The target is a TIGR03067 domain-containing protein.

Target sequence: MRMKLPALVISLLLLNAALPEAQGEDHLQTLQGEWTVAAAEQRGQPFDAIVGGVLTITGDRFALLTATGNEFQGQIRIDATQSPAHLDFVHDDGVLWEAIYVAQADFFRLNYVEADAGTPRPTMFATTADTPGTVIVLQR

Starting antibody Fv, numbered sequentially along each chain: VH: EVQLVQSGAEVKKPGSSVKVSCKASGYTFTTYKIHWVRQAPGQGLEWIGEIAPYNGNTKYNQKFKDRATLTVDKSTSTAYMELSSLRSEDTAVYYCARLLKNLLVNALDVWGQGTLVTVSS VL: DIQMTQSPSSVSASVGDRVTITCKASQSIGSLLAWYQQKPGKSPKLLIYKTNSRPSGVPSRFSDSGSGTDFTLTISSLQPEDFATYFCQQSKSLPYTFGGGTKVEIK

Here is the predicted structure of the unmutated complex.
């Protein structure tokens, strides 16, 4: 809830009420720009076929061009109140990727699954032979 | 088992319309696009269009844009292709197919059995 | 539209022979090419996609290669059940377009 109060009180109230949203906005700002796929892992093994792909974040929209030429686009959603933070890719055609992620200015790691019945969001930045996740490491 | 089962063969007169159904089973219907492709007798394959069942969005080959209509019924997991103003050159087997698209693959991985549409006067 | 030129249009070969089928795209499609097998009276079946990865159930004698504009499908040792027509298809841009097909006949 946002309220107009005296300057000092407004700052304290806005800080408390806005912390989850401010964290999301800060995380969204960190993701802005162009990222190159540097490494990937699937089923506990290197997934080199997508290395060199490009992910671009503009506002709340994403565009991914894979090294094979496949294109994906849609919106992202961030929940920074989770640990690791949650990142969803909501594709324009209705596909949903549910991920966890960590990012810094020049480093971005995620692990995602295509959401369907019975496929939970990943909880770690690793895959095994029996898990459906895909770990992607991006840099710039 | 993932399956696409199409409606039966049809015989039509020039100028009429046909509507072919494609019932999906064995997977989550709303997460895969359905494409329509035809094959005239003894000929190659020609792409008609695609539909995203999640939101009903369509894209058409320009050749068919004014005559083809793709729809879905999510409650029955069924896709439809309607082709109007039929001509003799529209005589073909019409296929529905599911698009598998991921980081590596962009291909039609499951096909219906085909529906022969014969247009003759 | 991207044109796909497939050759040869037909080939007659013996069991055990190596068969090579080519597709050429009119502009670069990256690696977005698929191969389909169609037996008489049947619908096409996805046979192979790029990187020599095969769907479960596709024999190891089928392989593909290429990127950009020039692509090949190879059957390393032709078997009697490989009698079919083979199509390539680009999936880079709409409309998706197919090669004209290659009919493989067993002698």
């Amino acid at each position: 809830m946002r309220m107009k109060l005296p300057a000092l009180v407004i700052s304290l109230l806005l800080l408390n009420a806005a912390l989850p949203e401010a964290q999301g906005e800060d995380h969204l700002q960190t993701l802005q720009g162009e990222w190159t796929v540097a490494a990937a892992e699937q089923r506990g093994q290197p997934f080199d076929a997508i290395v060199g792909g490009v992910l671009t974040i503009t506002g709340d929209r994403f565009a991914l061009l894979t090294a094979t030429g496949n294109e994906f686009q849609g919106q992202i959603r961030i929940d920074a109140t989770q640990s690791p933070a949650h990142l969803d890719f909501v594709h324009d055609d209705g596909v949903l990727w549910e991920a966890i992620y960590v990012a810094q200015a020049d480093f971005f790691r995620l692990n995602y699954v295509e959401a369907d019945a019975g496929t939970p969001r990943p909880t770690m930045f690793a895959t095994t032979a029996d898990t459906p996740g895909t770990v992607i490491v991006l840099q710039r | 088992e993932v399956q696409l089962v199409q409606s039966g063969a049809e015989v039509k007169k020039p100028g009429s319309s046909v509507k072919v159904s494609c019932k999906a089973s064995g997977y989550t219907f709303t997460t895969y696009k359905i494409h329509w492709v035809r094959q005239a007798p003894g000929q190659g394959l020609e792409w008609i269009g695609e539909i995203a069942p999640y939101n009903g969005n369509t894209k058409y080959n320009q050749k068919f844009k004014d005559r083809a209509t793709l729809t879905v019924d999510k409650s029955t997991s069924t896709a439809y292709m309607e082709l109007s103003s039929l001509r003799s050159e529209d005589t073909a087997v019409y296929y529905c197919a599911r698009l598998l698209k991921n980081l590596l693959v962009n291909a039609l991985d499951v096909w219906g059995q085909g529906t022969l549409v014969t247009v003759s006067s | 539209d991207i044109q796909m030129t497939q050759s040869p249009s037909s080939v007659s070969a013996s069991v055990g022979d190596r068969v090579t089928i080519t597709c050429k795209a009119s502009q670069s499609i990256g690696s977005l090419l698929a191969w389909y097998q169609q037996k008489p009276g049947k619908s096409p079946k996805l046979l192979i996609y790029k990187t020599n990865s095969r769907p479960s159930g596709v024999p190891s004698r089928f392989s593909d290669s290429g990127s950009g504009t020039d692509f090949t499908l190879t059957i390393s040792s032709l078997q009697p059940e490989d009698f079919a027509t083979y199509f390539c298809q680009q999936s880079k841009s709409l409309p998706y377009t197919f090669g004209g097909g290659t009919k493989v006949e067993i002698k």

Nothing here is measured experimentally; all structures and binding effects are computational predictions.

## Design 1

Heavy K33 rests against target D93, and heavy Y54 against target D93 and G94. Heavy A52 grazes target D93, and light G30 grazes target T68. How do heavy K33Q, A52L and Y54L fare together with light G30T?

The calculation strongly disfavors them, so the starting antibody remains the current lead. No reliable binding pose emerges, and no single mutation can be blamed.

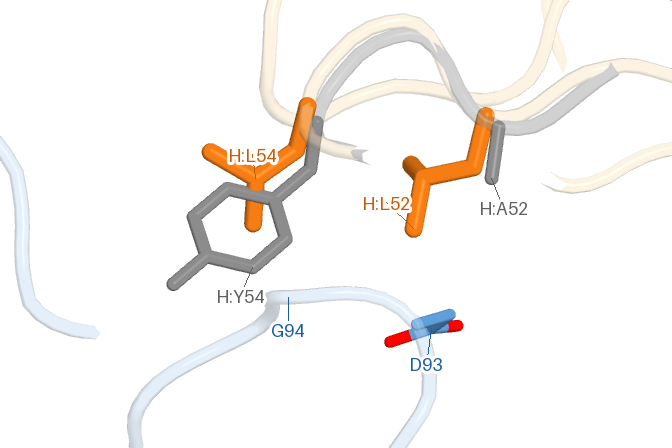
Heavy Y54L and A52L are overlaid on the earlier pose near target D93 and G94, with old side chains gray, new ones orange and target residues blue. Only one of the repeated predictions is pictured each time, with dashes for its possible hydrogen bonds; only those that persist from model to model count as bonds in the text.

## Design 2

Light N52, in CDR-L2, makes no lasting target contact. What does lengthening it with N52Q do?

The calculation is essentially indifferent, and the current lead stays. Glutamine makes no lasting contact either, which probably explains the tie.

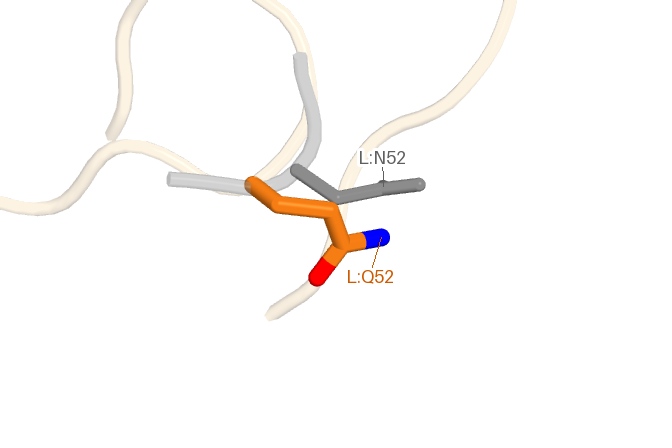
Light N52Q is shown with no target residue close enough to draw.

## Design 3

The backbone of heavy V105, in CDR-H3, hydrogen-bonds to target N70. What follows from V105T, which replaces a methyl with a hydroxyl?

This design is favored by the calculation and becomes the current lead. The backbone bond persists, and new hydrogen bonds join heavy T31 to target D116, the heavy L103 backbone to target T68, and light K92 to the target G69 backbone. Heavy N55 loses its bond to the target D92 backbone. Threonine may suit these polar surroundings while preserving valine's shape.

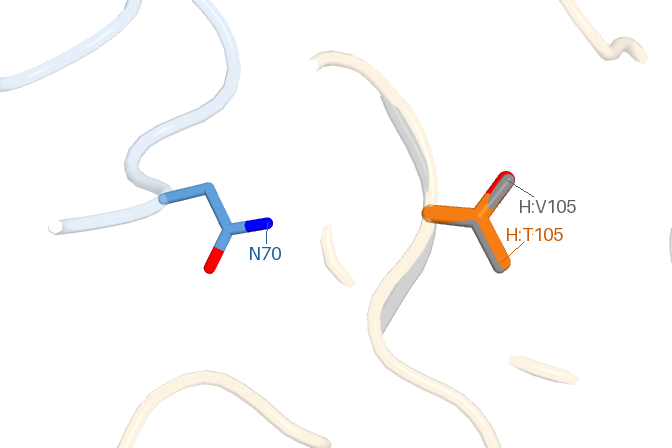
Heavy V105T is shown beside target N70.

## Design 4

Heavy F29, in CDR-H1, has no persistent contact with the target. Does removing its ring with F29S matter?

The calculation favors the mutation, which joins heavy T105 in the current lead. Serine also stays off the target, and heavy T31 loses its bond to target D116, so the contacts do not explain the gain.

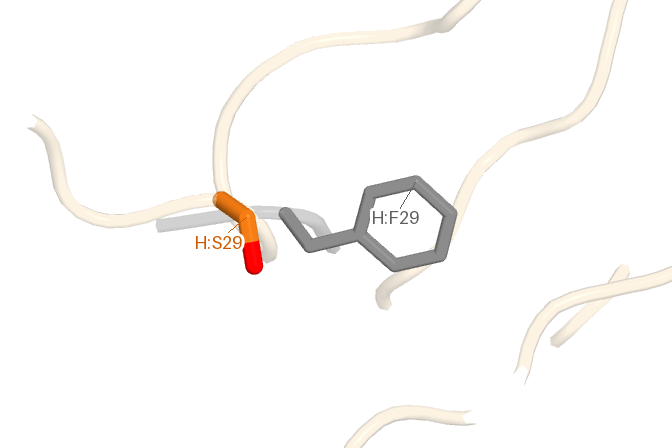
Heavy F29S appears with no target residue in drawing range.

## Design 5

Heavy T31 brushes target V95, and heavy N106 hydrogen-bonds to target N70. Light S31 lies against target T68, bonded backbone to backbone, while light T51 has no stable contact. What happens with heavy T31N and N106D plus light S31G and T51G?

The set is strongly disfavored and is dropped. It cannot be placed confidently on the target. The glycines might loosen the light loops, or aspartate might pair poorly with target N70, but neither effect is isolated.

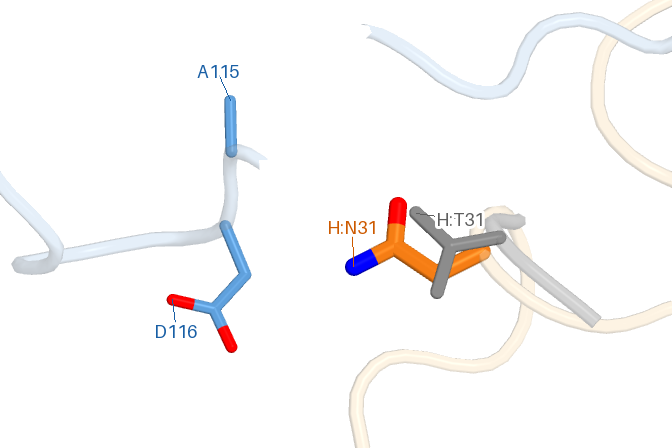
Heavy T31N is overlaid on the earlier pose near target A115 and D116.

## Design 6

In CDR-H3, heavy L103 nestles among target F47, I50, T66, F72, W97 and Y112, while heavy L104 meets target F47, A49 and T68. Light G30 skims target T68, and light K92 bonds to the target G69 backbone and forms a salt bridge with target E71. How do heavy L103W and L104Y with light G30N and K92M compare?

The calculation disfavors them by a wide margin. Tryptophan reaches target V37, L64 and I136 but leaves F47 and F72, and tyrosine keeps only target F47. Asparagine makes only glancing contact, uncharged methionine loses both of lysine's interactions, and light S31 loses its backbone bond. These losses probably outweigh the new packing.

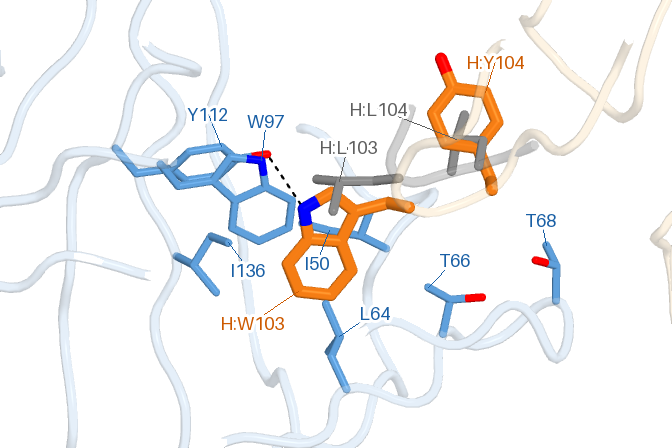
Heavy L103W and L104Y are shown with target I50, L64, T66, T68, W97, Y112 and I136.

## Design 7

Besides touching target F47, A49 and T68, heavy L104 bonds to that threonine through its own backbone. What does L104Y do alone?

It is strongly disfavored by the calculation. Only the contact with target F47 survives, suggesting that the bulky, polar-tipped ring cannot settle where leucine does.

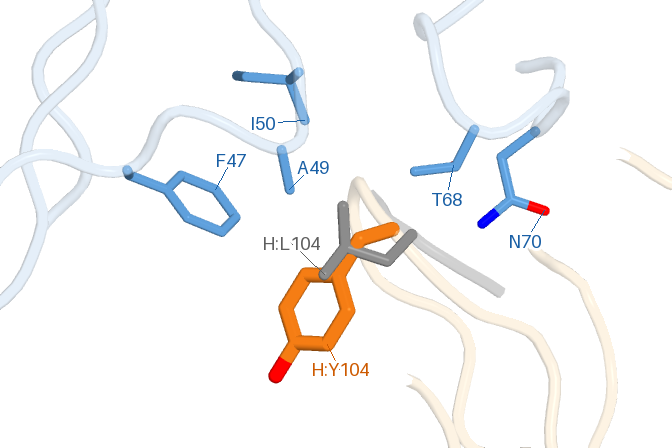
Heavy L104Y is shown with target F47, A49, I50, T68 and N70.

## Design 8

Heavy N102, in CDR-H3, uses its backbone to hydrogen-bond to target N70. How does N102Y fare?

The calculation heavily disfavors it. The bond remains, so the contacts offer no explanation; asparagine may help shape the loop.

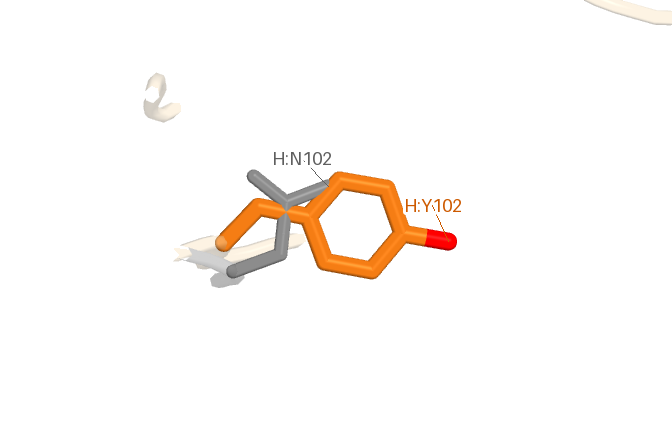
Heavy N102Y is shown without any target residue near enough to draw.

## Design 9

The backbones of heavy N102 and T105 bond to target N70, light K92 engages target G69 and E71, and light S53 has no lasting contact. What comes of heavy N102T and T105I with light S53T and K92R?

This combination is strongly disfavored. Both backbone bonds persist, and arginine keeps the salt bridge to target E71 but loses the bond to G69. Heavy L104 and N106 also lose their bonds to target T68 and N70, respectively. CDR-H3 may have shifted, though the responsible mutation is unclear.

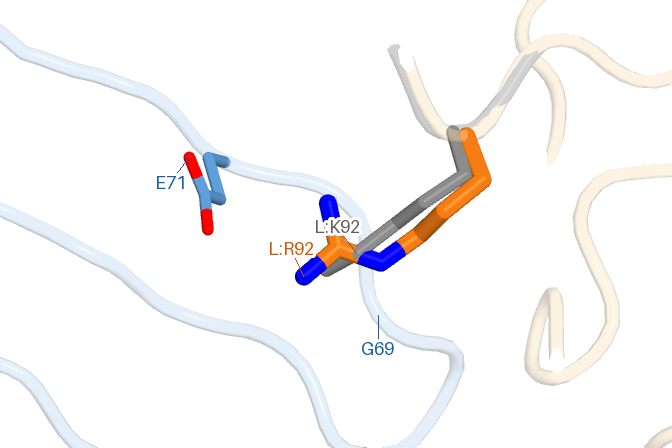
Light K92R is shown with target G69 and E71.

## Design 10

In the current lead, light N52 now leans on target F47. What does N52Q do in this setting?

It is neither favored nor disfavored to any clear degree, and is not kept. Glutamine retains the packing and adds a hydrogen bond to the target P46 backbone, which may merely replace a bond to water.

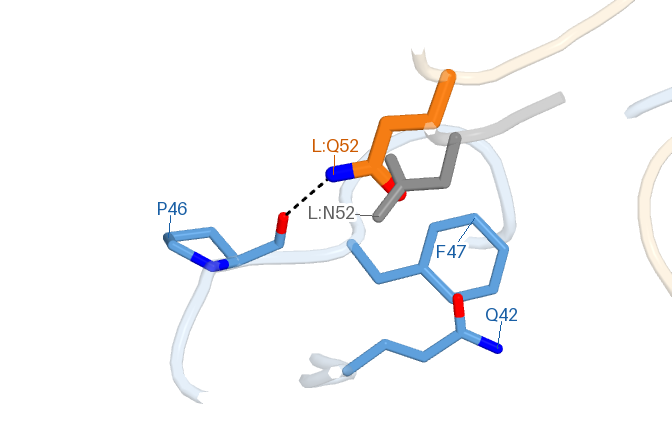
Light N52Q is shown with target Q42, P46 and F47.

## Design 11

Heavy L104 sits against target F47, A49 and T68. What if L104D puts a negative charge there?

Aspartate is strongly disfavored by the calculation. Like tyrosine, it keeps only target F47 and loses the backbone bond to target T68. The site appears to need both leucine's shape and its nonpolar character.

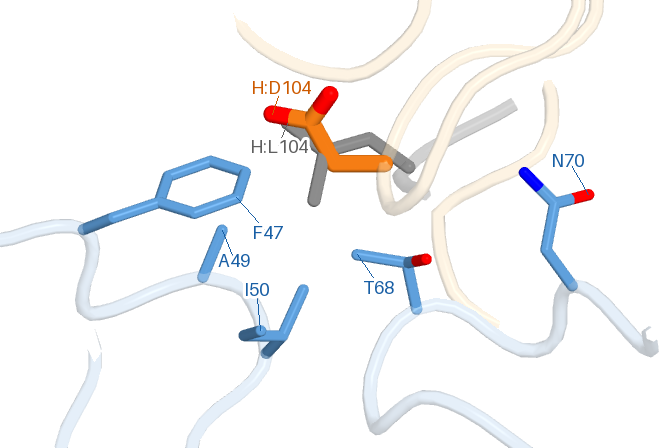
Heavy L104D is shown with target F47, A49, I50, T68 and N70.

## Design 12

Heavy K101, in CDR-H3, bonds to the target E71 backbone and touches target F72. Light L32, in CDR-L1, covers target G69 and N70, while heavy Y32 and P53 have no stable contacts. How do heavy Y32K, P53S and K101R fare with light L32I?

The calculation favors this design, and all four mutations enter the current lead. Arginine keeps lysine's contacts and adds a hydrogen bond to target N70, isoleucine extends the packing to target T68, and heavy K33 gains a salt bridge with target D93. Heavy K32 and S53 stay off the target. The added contacts plausibly help, but no mutation can be credited alone.

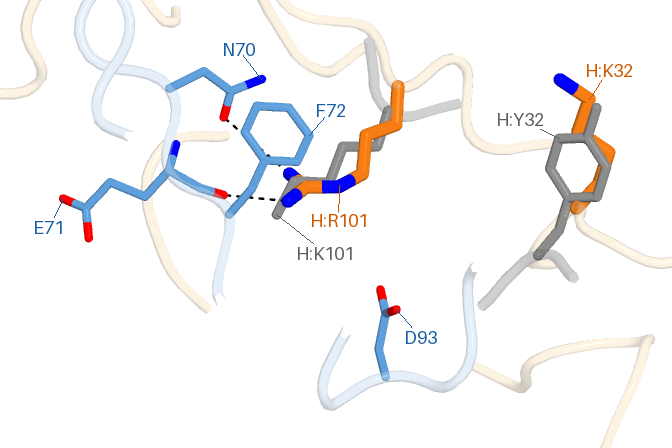
Heavy K101R and Y32K are shown with target N70, E71, F72 and D93.

## Design 13

Heavy T105 still bonds to target N70 through its backbone. What is the effect of T105H?

Histidine is disfavored, so threonine stays. The bond gives way to a faint contact, and light N52 comes off target F47. A compact side chain probably positions this backbone better than a ring does.

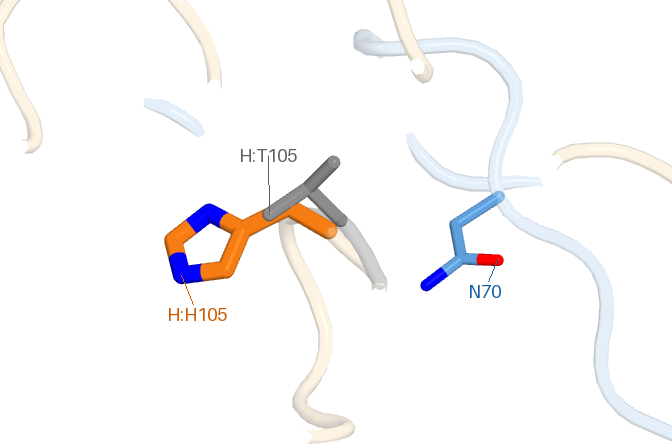
Heavy T105H is shown beside target N70.

## Design 14

Light I32 lies across target T68, G69 and N70. How does I32T, a smaller and more polar choice, compare?

The calculation disfavors it sharply. Threonine only grazes that stretch, and packing is lost between heavy L103 and target F72 and between light K50 and target T68. Light K92 also loses its bond to target G69. Nonpolar bulk here seems to brace the wider interface.

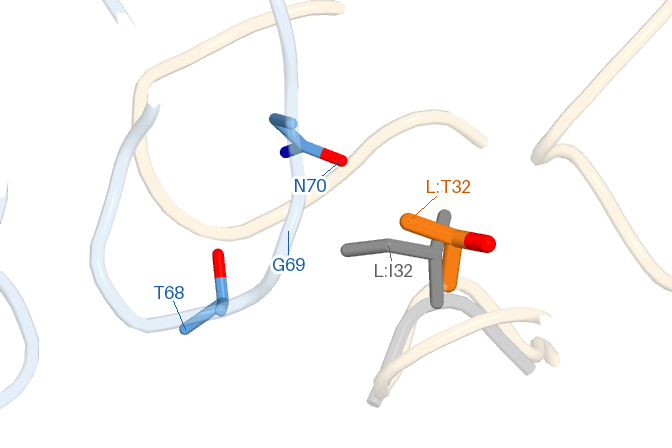
Light I32T is shown with target T68, G69 and N70.

## Design 15

Heavy Y54, in CDR-H2, bonds to the target D93 backbone and touches G94. Heavy R101 engages target N70 through F72, and heavy L103 and L104 cover the patch around target F47. What do heavy Y54F, R101Q, L103I and L104P do together?

They are strongly disfavored, and no dependable pose results. Proline restricts the backbone and cannot donate a hydrogen bond, but the lost hydroxyl, lost charge or altered branching could also contribute.

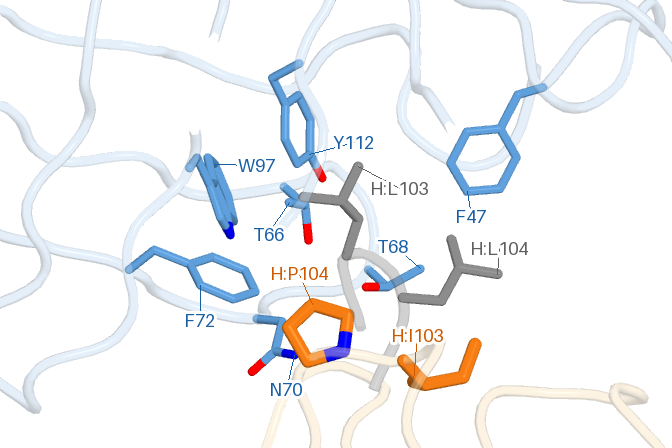
Heavy L103I and L104P are overlaid on the earlier pose among target F47, T66, T68, N70, F72, W97 and Y112.

## Design 16

Heavy T31 now has no lasting contact, the heavy N102 backbone bonds to target N70, and light I29 and G30 brush target T68. What results from heavy T31D and N102D with light I29V and G30Y?

The calculation strongly disfavors the set, leaving the current lead in place. Heavy D31 meets target G94, light Y30 covers target T68 and G69, and heavy K32 forms a salt bridge with target E114. Heavy D102 keeps its backbone bond, but heavy L103 and L104 lose theirs to target T66 and T68. Peripheral gains apparently cannot offset a loosened CDR-H3.

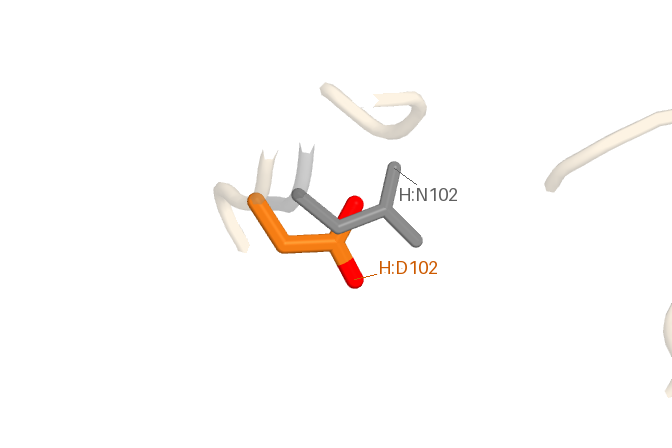
Heavy N102D appears with no target residue close enough to draw.

## What the predictions favor

The best design overall is design 12, which the calculation favors greatly over the start and places confidently on the target. It carries heavy F29S, Y32K, P53S, K101R and V105T, plus light L32I.

Its sequence: VH: EVQLVQSGAEVKKPGSSVKVSCKASGYTSTTKKIHWVRQAPGQGLEWIGEIASYNGNTKYNQKFKDRATLTVDKSTSTAYMELSSLRSEDTAVYYCARLLRNLLTNALDVWGQGTLVTVSS VL: DIQMTQSPSSVSASVGDRVTITCKASQSIGSILAWYQQKPGKSPKLLIYKTNSRPSGVPSRFSDSGSGTDFTLTISSLQPEDFATYFCQQSKSLPYTFGGGTKVEIK

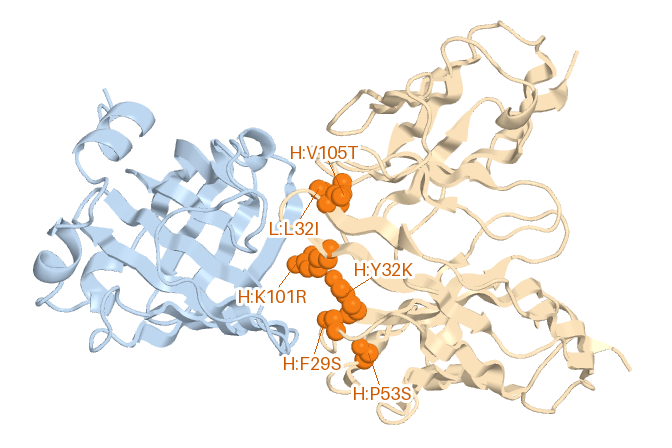
The whole final complex is shown with the target pale blue, the binder pale orange and side chains that differ from the start as orange spheres.

The predicted interface centers on CDR-H3. The predictions favor leucine at heavy 104 against target F47 and A49, beside heavy L103 in the largely aromatic pocket. Backbone bonds from heavy 102 through 105 hold target T66, T68 and N70, with asparagine preferred at heavy 102 and compact, polar threonine at heavy 105. Light 32 needs an aliphatic side chain large enough to cover target T68 through N70.

Around this core, the favored design places positive heavy K33 and light K92 against acidic target D93 and E71, and uses heavy Y54, R101 and N106 for hydrogen bonds, although none of these is tested alone.

The predictions argue against tyrosine or aspartate at heavy 104, tyrosine at heavy 102, histidine at heavy 105 and threonine at light 32. They also discourage gaining contacts at the rim at the cost of the central backbone bonds.